Changing a nanobody against a Luteitalea four helix bundle protein

The target is a four helix bundle protein from Luteitalea; its sequence here may cover just one domain.

Target sequence: MSELPRQDLVARARVFSVRLLKVCEGLFRDPGCSRRFVENLAAAGTAIGQNLSEAQSSMSRRQMAQCYRVALRESREARHSLQIVHDLHKGDASEVAWLAGEANEFIAMLVTSVRRLDEPADRDGSLR

Starting nanobody: EVQLQASGGGLVQAGGSLRLSCAASGSILSFRSTAWYRQSPGKERELVAKSRYGLTEYADSVKGRFTISNDAAKNTVDLQMNSLKPEDTAVYYCNAVVLRGTIDSFYYEDVWGQGTQVTVSS

The site combines a loop and helix near the target's N terminus with a helical face running roughly from A97 to R116. Numbering is sequential along each chain, not an antibody scheme. All structures and binding outcomes here come from computer prediction, not measurement. Each step modifies the best design so far, and changes carry forward only where stated.

Step 1. In CDR3, binder F106 rests against target Q7, L9 and M109. What does F106N do to affinity? Prediction: it lowers it. No reliable pose emerges. A small polar amide probably cannot cover this largely nonpolar patch as a ring does.

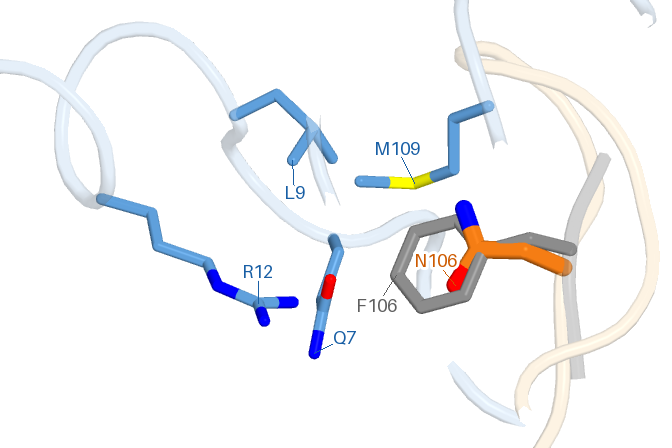
F106N near target Q7, L9 and M109, with the old side chain gray, the new one orange and target residues blue. These views use one predicted model apiece and draw its polar contacts as dashes; the text goes by what most predictions agree on, which may be fewer bonds.

Step 2. In CDR2, binder Y53 lies on target A100, G101 and N104. Would Y53T strengthen the grip? Prediction: no, it weakens it greatly. The binder cannot be placed with confidence. Alanine and glycine leave a flat stretch of helix that likely suits a broad ring better than a short threonine.

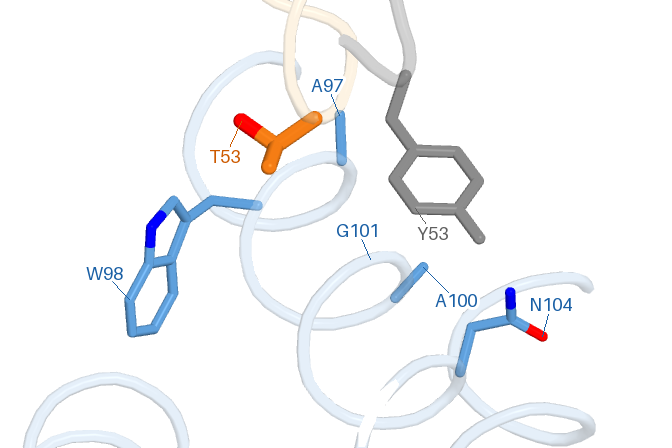
Y53T near target A100, G101 and N104.

Step 3. Binder R32, in CDR1, forms a salt bridge with target E105 close to target R12. Binder Y53 covers target G101, and binder Y107 grazes target L4. Would you expect R32E+Y53S+Y107W to loosen the hold? Prediction: yes, severely. The pose is uncertain. Losing the ring at 53 and facing E105 with another acid are both plausible causes.

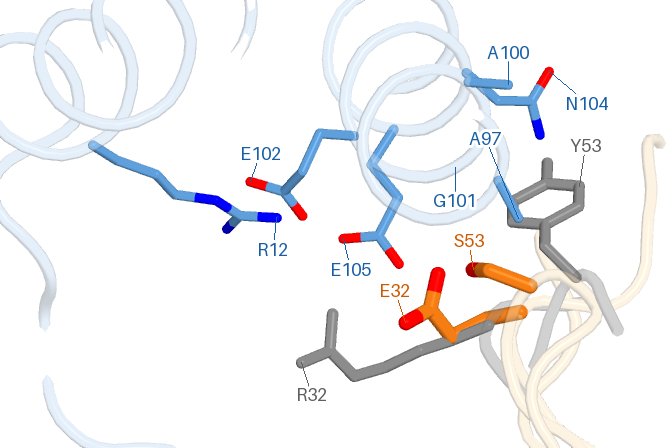
Y53S and R32E near target R12, G101 and E105.

Step 4. Binder Y108, in CDR3, touches target L4 and hydrogen bonds to target R12 and E105, while Y53 sits on the flat stretch. Would switching to Y53F+Y108I improve our hit? Prediction: no, a major setback. No dependable pose is found. Phenylalanine keeps a ring at 53, but isoleucine cannot make the side-chain hydrogen bonds of Y108, making it the likelier culprit.

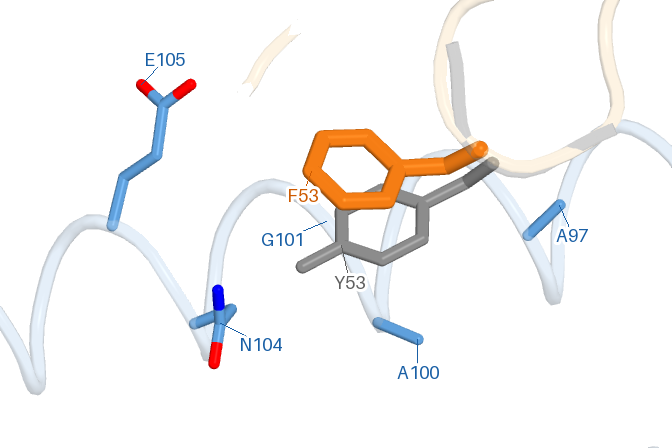
Y53F near target A100, G101 and N104.

Step 5. Binder R52, in CDR2, only brushes target W98. Does R52P leave binding unchanged? Prediction: no, binding goes down. The pose is unresolved, and so light a contact does not explain the loss. Proline may distort the loop, or the positive charge may matter near the target's glutamates.

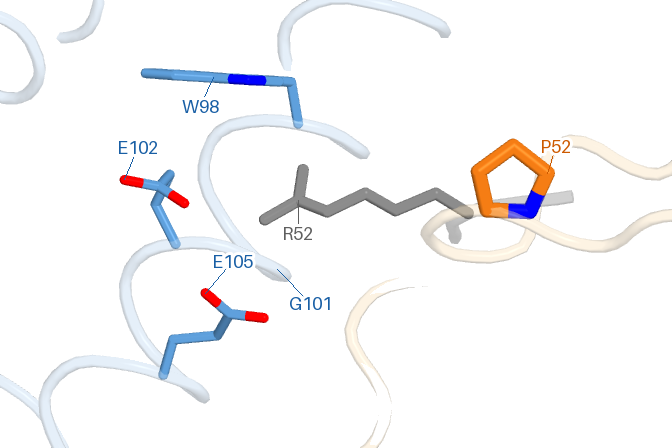
R52P near target W98, E102 and E105.

Step 6. In CDR3, binder I103 nestles among target L9, Y68, M109, L110 and S113. Binder F106 rests on target Q7, L9 and M109, and Y53 on the flat stretch. What does Y53F+I103V+F106W do to affinity? Prediction: it raises it, and all three changes carry forward.

Binder F53 moves onto target A97 and W98, and V103 keeps the packing of I103. W106 adds target D8, R12 and a backbone hydrogen bond to Q7. The larger ring may cover that patch better, though no change is isolated. Y53F appears tolerable, which points further to Y108I in step 4.

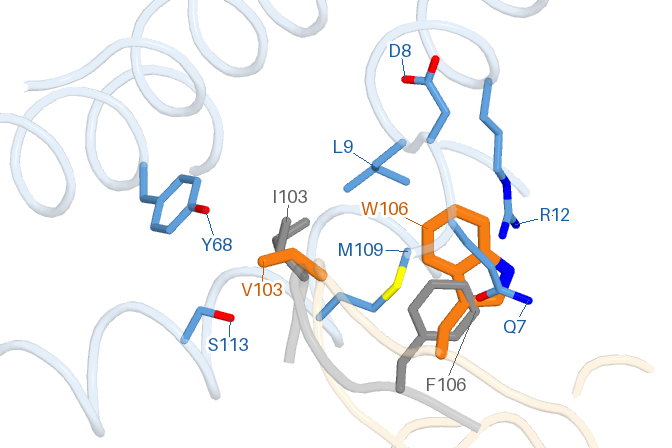
I103V and F106W near target Q7, L9, Y68 and M109.

Step 7. In CDR1, binder L29 contacts target A108 and M109, and S30 skims target N104 and E105. Binder Y108 bonds to target R12 and E105. Would L29D+S30D+Y108R strengthen the grip? Prediction: no, it weakens it sharply. No credible pose results. The aspartates bring negative charge near E105 and a nonpolar surface, while arginine could repel R12; any of these may hurt.

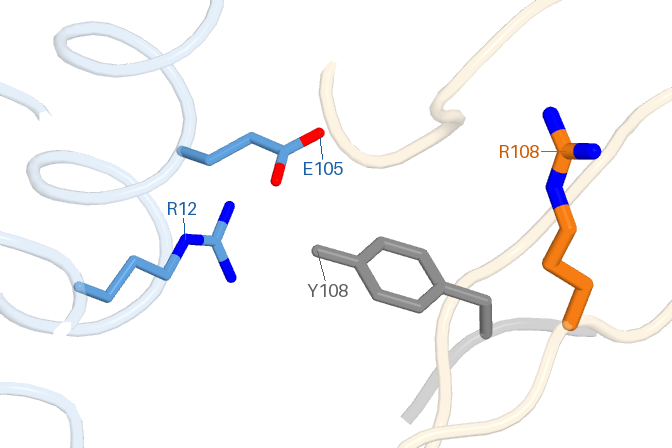
Y108R near target R12 and E105.

Step 8. Binder S105, in CDR3, grazes target Q7, and Y108 holds target R12 and E105. Would you expect S105N+Y108F to loosen the hold? Prediction: yes, by a lot. The placement is unreliable. Phenylalanine lacks only tyrosine's hydroxyl, suggesting that this group matters, although S105N may contribute.

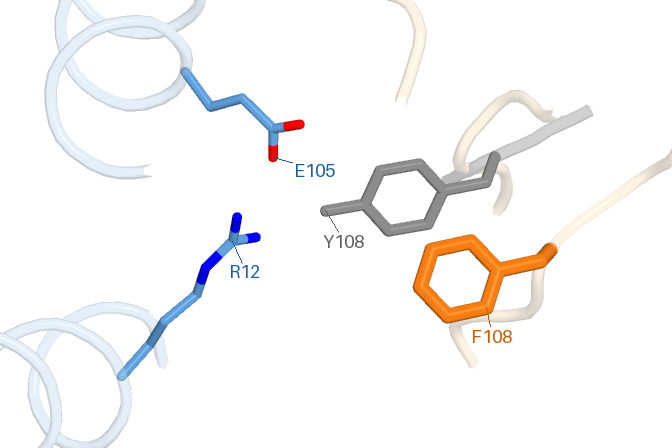
Y108F near target R12 and E105.

Step 9. Binder S30 has little contact with target N104 and E105, and binder T102, in CDR3, little with target M109 and S113. Would switching to S30M+T102F improve our hit? Prediction: yes, an improvement, and both changes are kept.

Binder M30 settles on target N104 and A108, and F102 on target T112 and R116. Binder L29 loses target M109 but gains a backbone hydrogen bond to N104. Larger nonpolar side chains probably bury surface the small ones left open, though their shares cannot be separated.

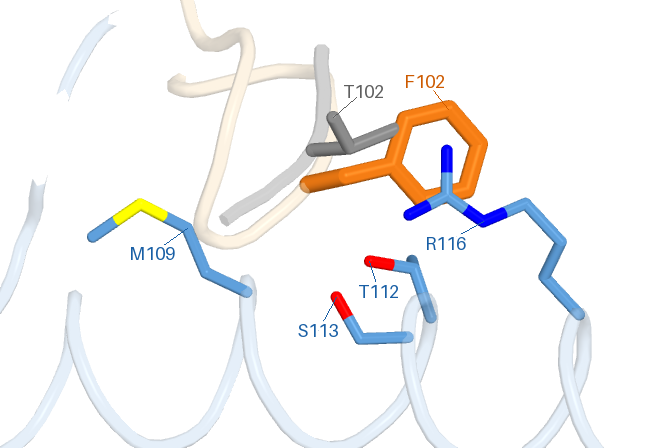
T102F near target M109, T112, S113 and R116.

Step 10. Binder R32 and Y108 both engage target E105 beside R12, while binder S105 skims target Q7. Does R32Y+S105E+Y108M leave binding unchanged? Prediction: no, binding falls steeply. No trustworthy pose appears. Removing both the salt bridge and the hydroxyl at 108 probably leaves the target's charged pair poorly matched.

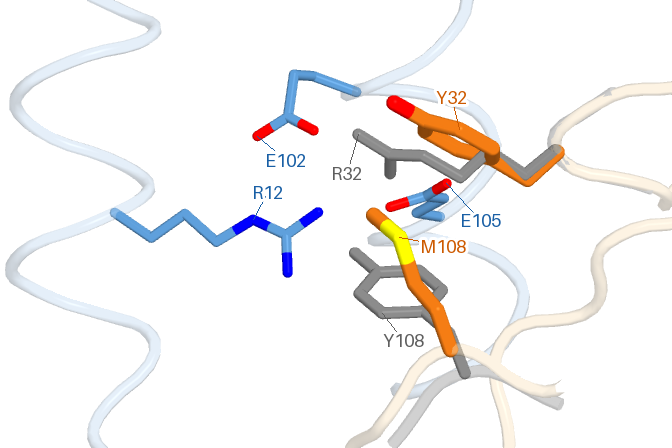
R32Y and Y108M near target R12, E102 and E105.

Step 11. Binder G54, in CDR2, has no lasting contact. V103 sits among target L9, Y68, M109, L110 and S113, and W106 spans target Q7 to M109. What does G54Y+V103Y+W106Q do to affinity? Prediction: it lowers it greatly.

The pose shifts. Binder Y54 reaches target Q83, H86, A97 and A100, and Y103 moves toward target M64, L117 and L127. Q106 hydrogen bonds to target S113 and the M109 backbone but leaves Q7 and L9. Losing the tryptophan's coverage may outweigh the new contacts.

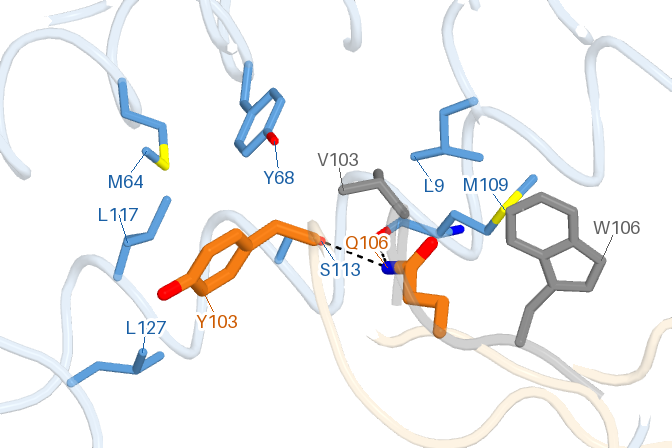
V103Y and W106Q near target L9, M64, Y68 and M109.

Step 12. Binder F31, in CDR1, brushes target N104. L99, in CDR3, lies on target E105 and M109, and V103 sits by target L9 and Y68. Would F31V+L99M+V103L strengthen the grip? Prediction: no, it weakens it.

In a shifted pose, binder V31 makes no stable contact, M99 loses target M109, and L103 meets target M64, Y68 and L117. Reduced packing on M109 may contribute, but the cause is not isolated.

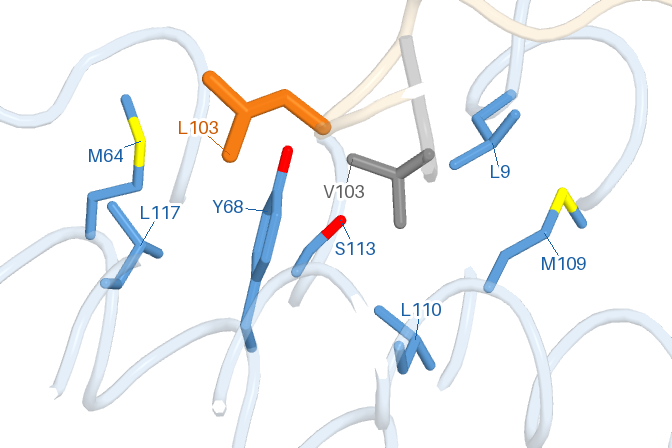
V103L near target L9, M64, Y68 and L117.

Step 13. Binder M30 lies on target N104 and A108, V103 occupies the hollow by target Y68, and S105 grazes target Q7. Would you expect M30Q+V103W+S105T to loosen the hold? Prediction: yes, drastically. The pose is left in doubt. Tryptophan may be too bulky where valine fits, and glutamine may suit A108 less than methionine does.

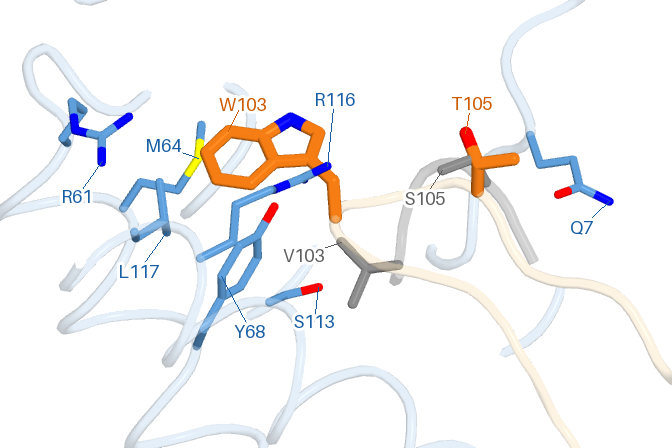
V103W and S105T near target Q7, M64, Y68 and S113.

Step 14. Binder F102 covers target T112 and R116, W106 covers the patch around target L9, and Y108 bonds to target R12 and E105. Would switching to F102T+W106F+Y108E improve our hit? Prediction: no, a large setback. No firm pose emerges. Two changes restore residues from weaker designs, and glutamate at 108 probably repels E105.

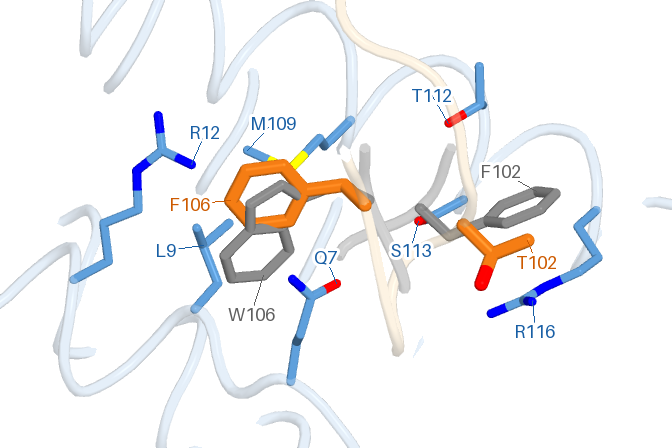
W106F and F102T near target Q7, L9, T112 and R116.

Step 15. Binder G54 makes no consistent contact with the target. Does G54I leave binding unchanged? Prediction: no, binding goes up, and the change is kept.

Binder I54 lodges against target H86, A97 and A100, probably filling space that glycine left empty. The pose also shifts: binder R52 gains a salt bridge with target E102, while L29 and M30 lose contacts with target N104. A similar bridge appeared in steps 11 and 12, so it seems insufficient by itself.

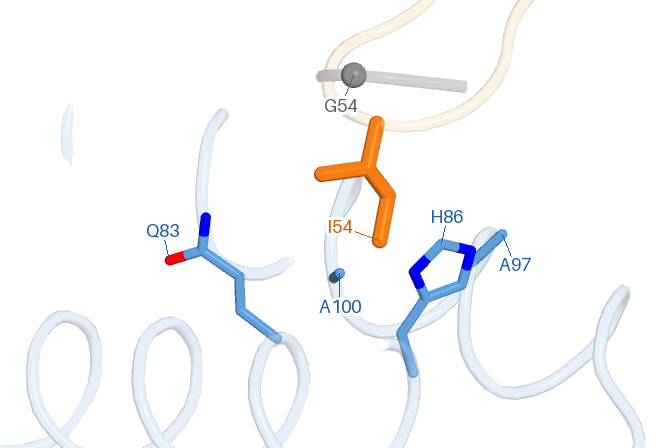
G54I near target Q83, H86, A97 and A100.

Step 16. Binder R32 and R52 both form salt bridges with target E102 and E105, and binder G101, in CDR3, skims target T112. What does R32Y+R52L+G101D do to affinity? Prediction: it lowers it sharply. No convincing pose remains. The likely reason is that both glutamates lose their positive partners, though replacing glycine could also strain the loop.

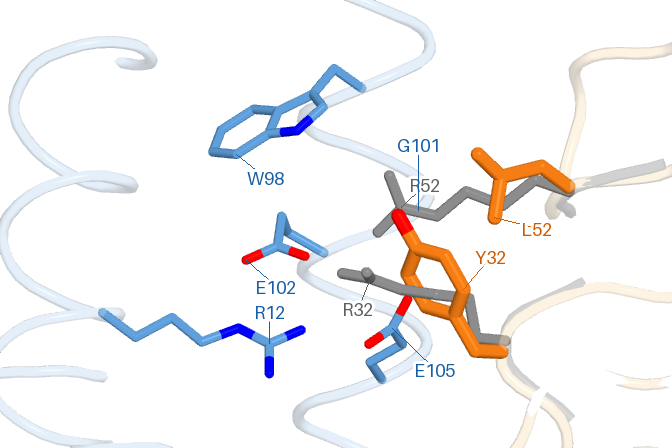
R32Y and R52L near target R12, E102 and E105.

Step 17. Binder I54 contacts target H86, A97 and A100, and Y107, in CDR3, lightly touches target L4 and P5. Would I54S+Y107T strengthen the grip? Prediction: no, it weakens it greatly. The pose is uncertain. Serine probably gives up isoleucine's nonpolar packing, though Y107 could also support its own loop.

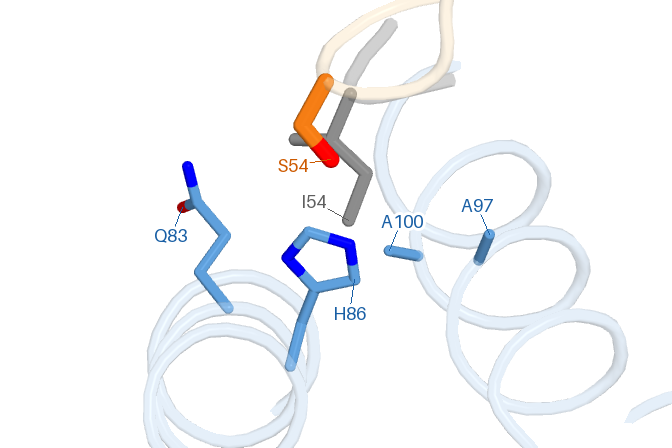
I54S near target H86, A97 and A100.

The best design overall comes from step 15 and carries S30M+Y53F+G54I+T102F+I103V+F106W. It is predicted to bind far better than the start, with a confidently modelled interface.

Final sequence: EVQLQASGGGLVQAGGSLRLSCAASGSILMFRSTAWYRQSPGKERELVAKSRFILTEYADSVKGRFTISNDAAKNTVDLQMNSLKPEDTAVYYCNAVVLRGFVDSWYYEDVWGQGTQVTVSS

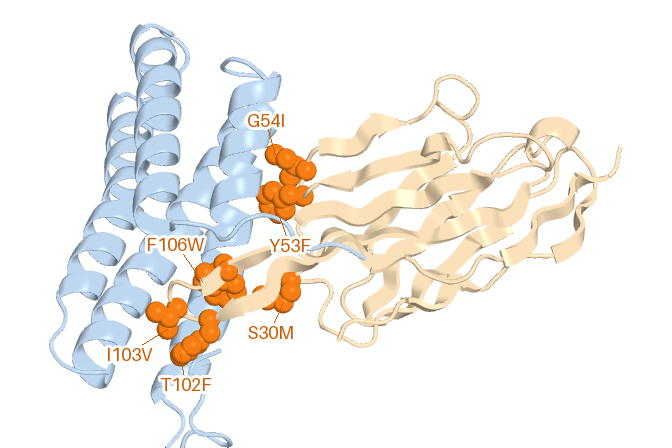
The final complex, with the target pale blue, the binder pale orange and side chains that differ from the start as orange spheres.

The predictions favor nonpolar packing around a polar center. In that center, they favor arginines at binder 32 and 52 for target E102 and E105, despite nearby R12, and tyrosine at 108 for target R12 and E105. Every variant replacing one of these fares worse, though usually with other changes present.

Around it, they favor a ring at binder 53 over target A100 and G101, isoleucine at 54 by target H86 and A97, and tryptophan at 106 on target Q7, L9 and M109. Position 103 does best with valine or isoleucine by target Y68, its backbone bonding to S113. Methionine at 30 on target A108 and phenylalanine at 102 on target R116 are favored as a pair, and leucine stays at 99 on target M109.

The predictions disfavor proline at binder 52 and small polar residues at 53 or 106. Less certainly, they disfavor serine at 54, bulky rings at 103 and acids facing the target's glutamates.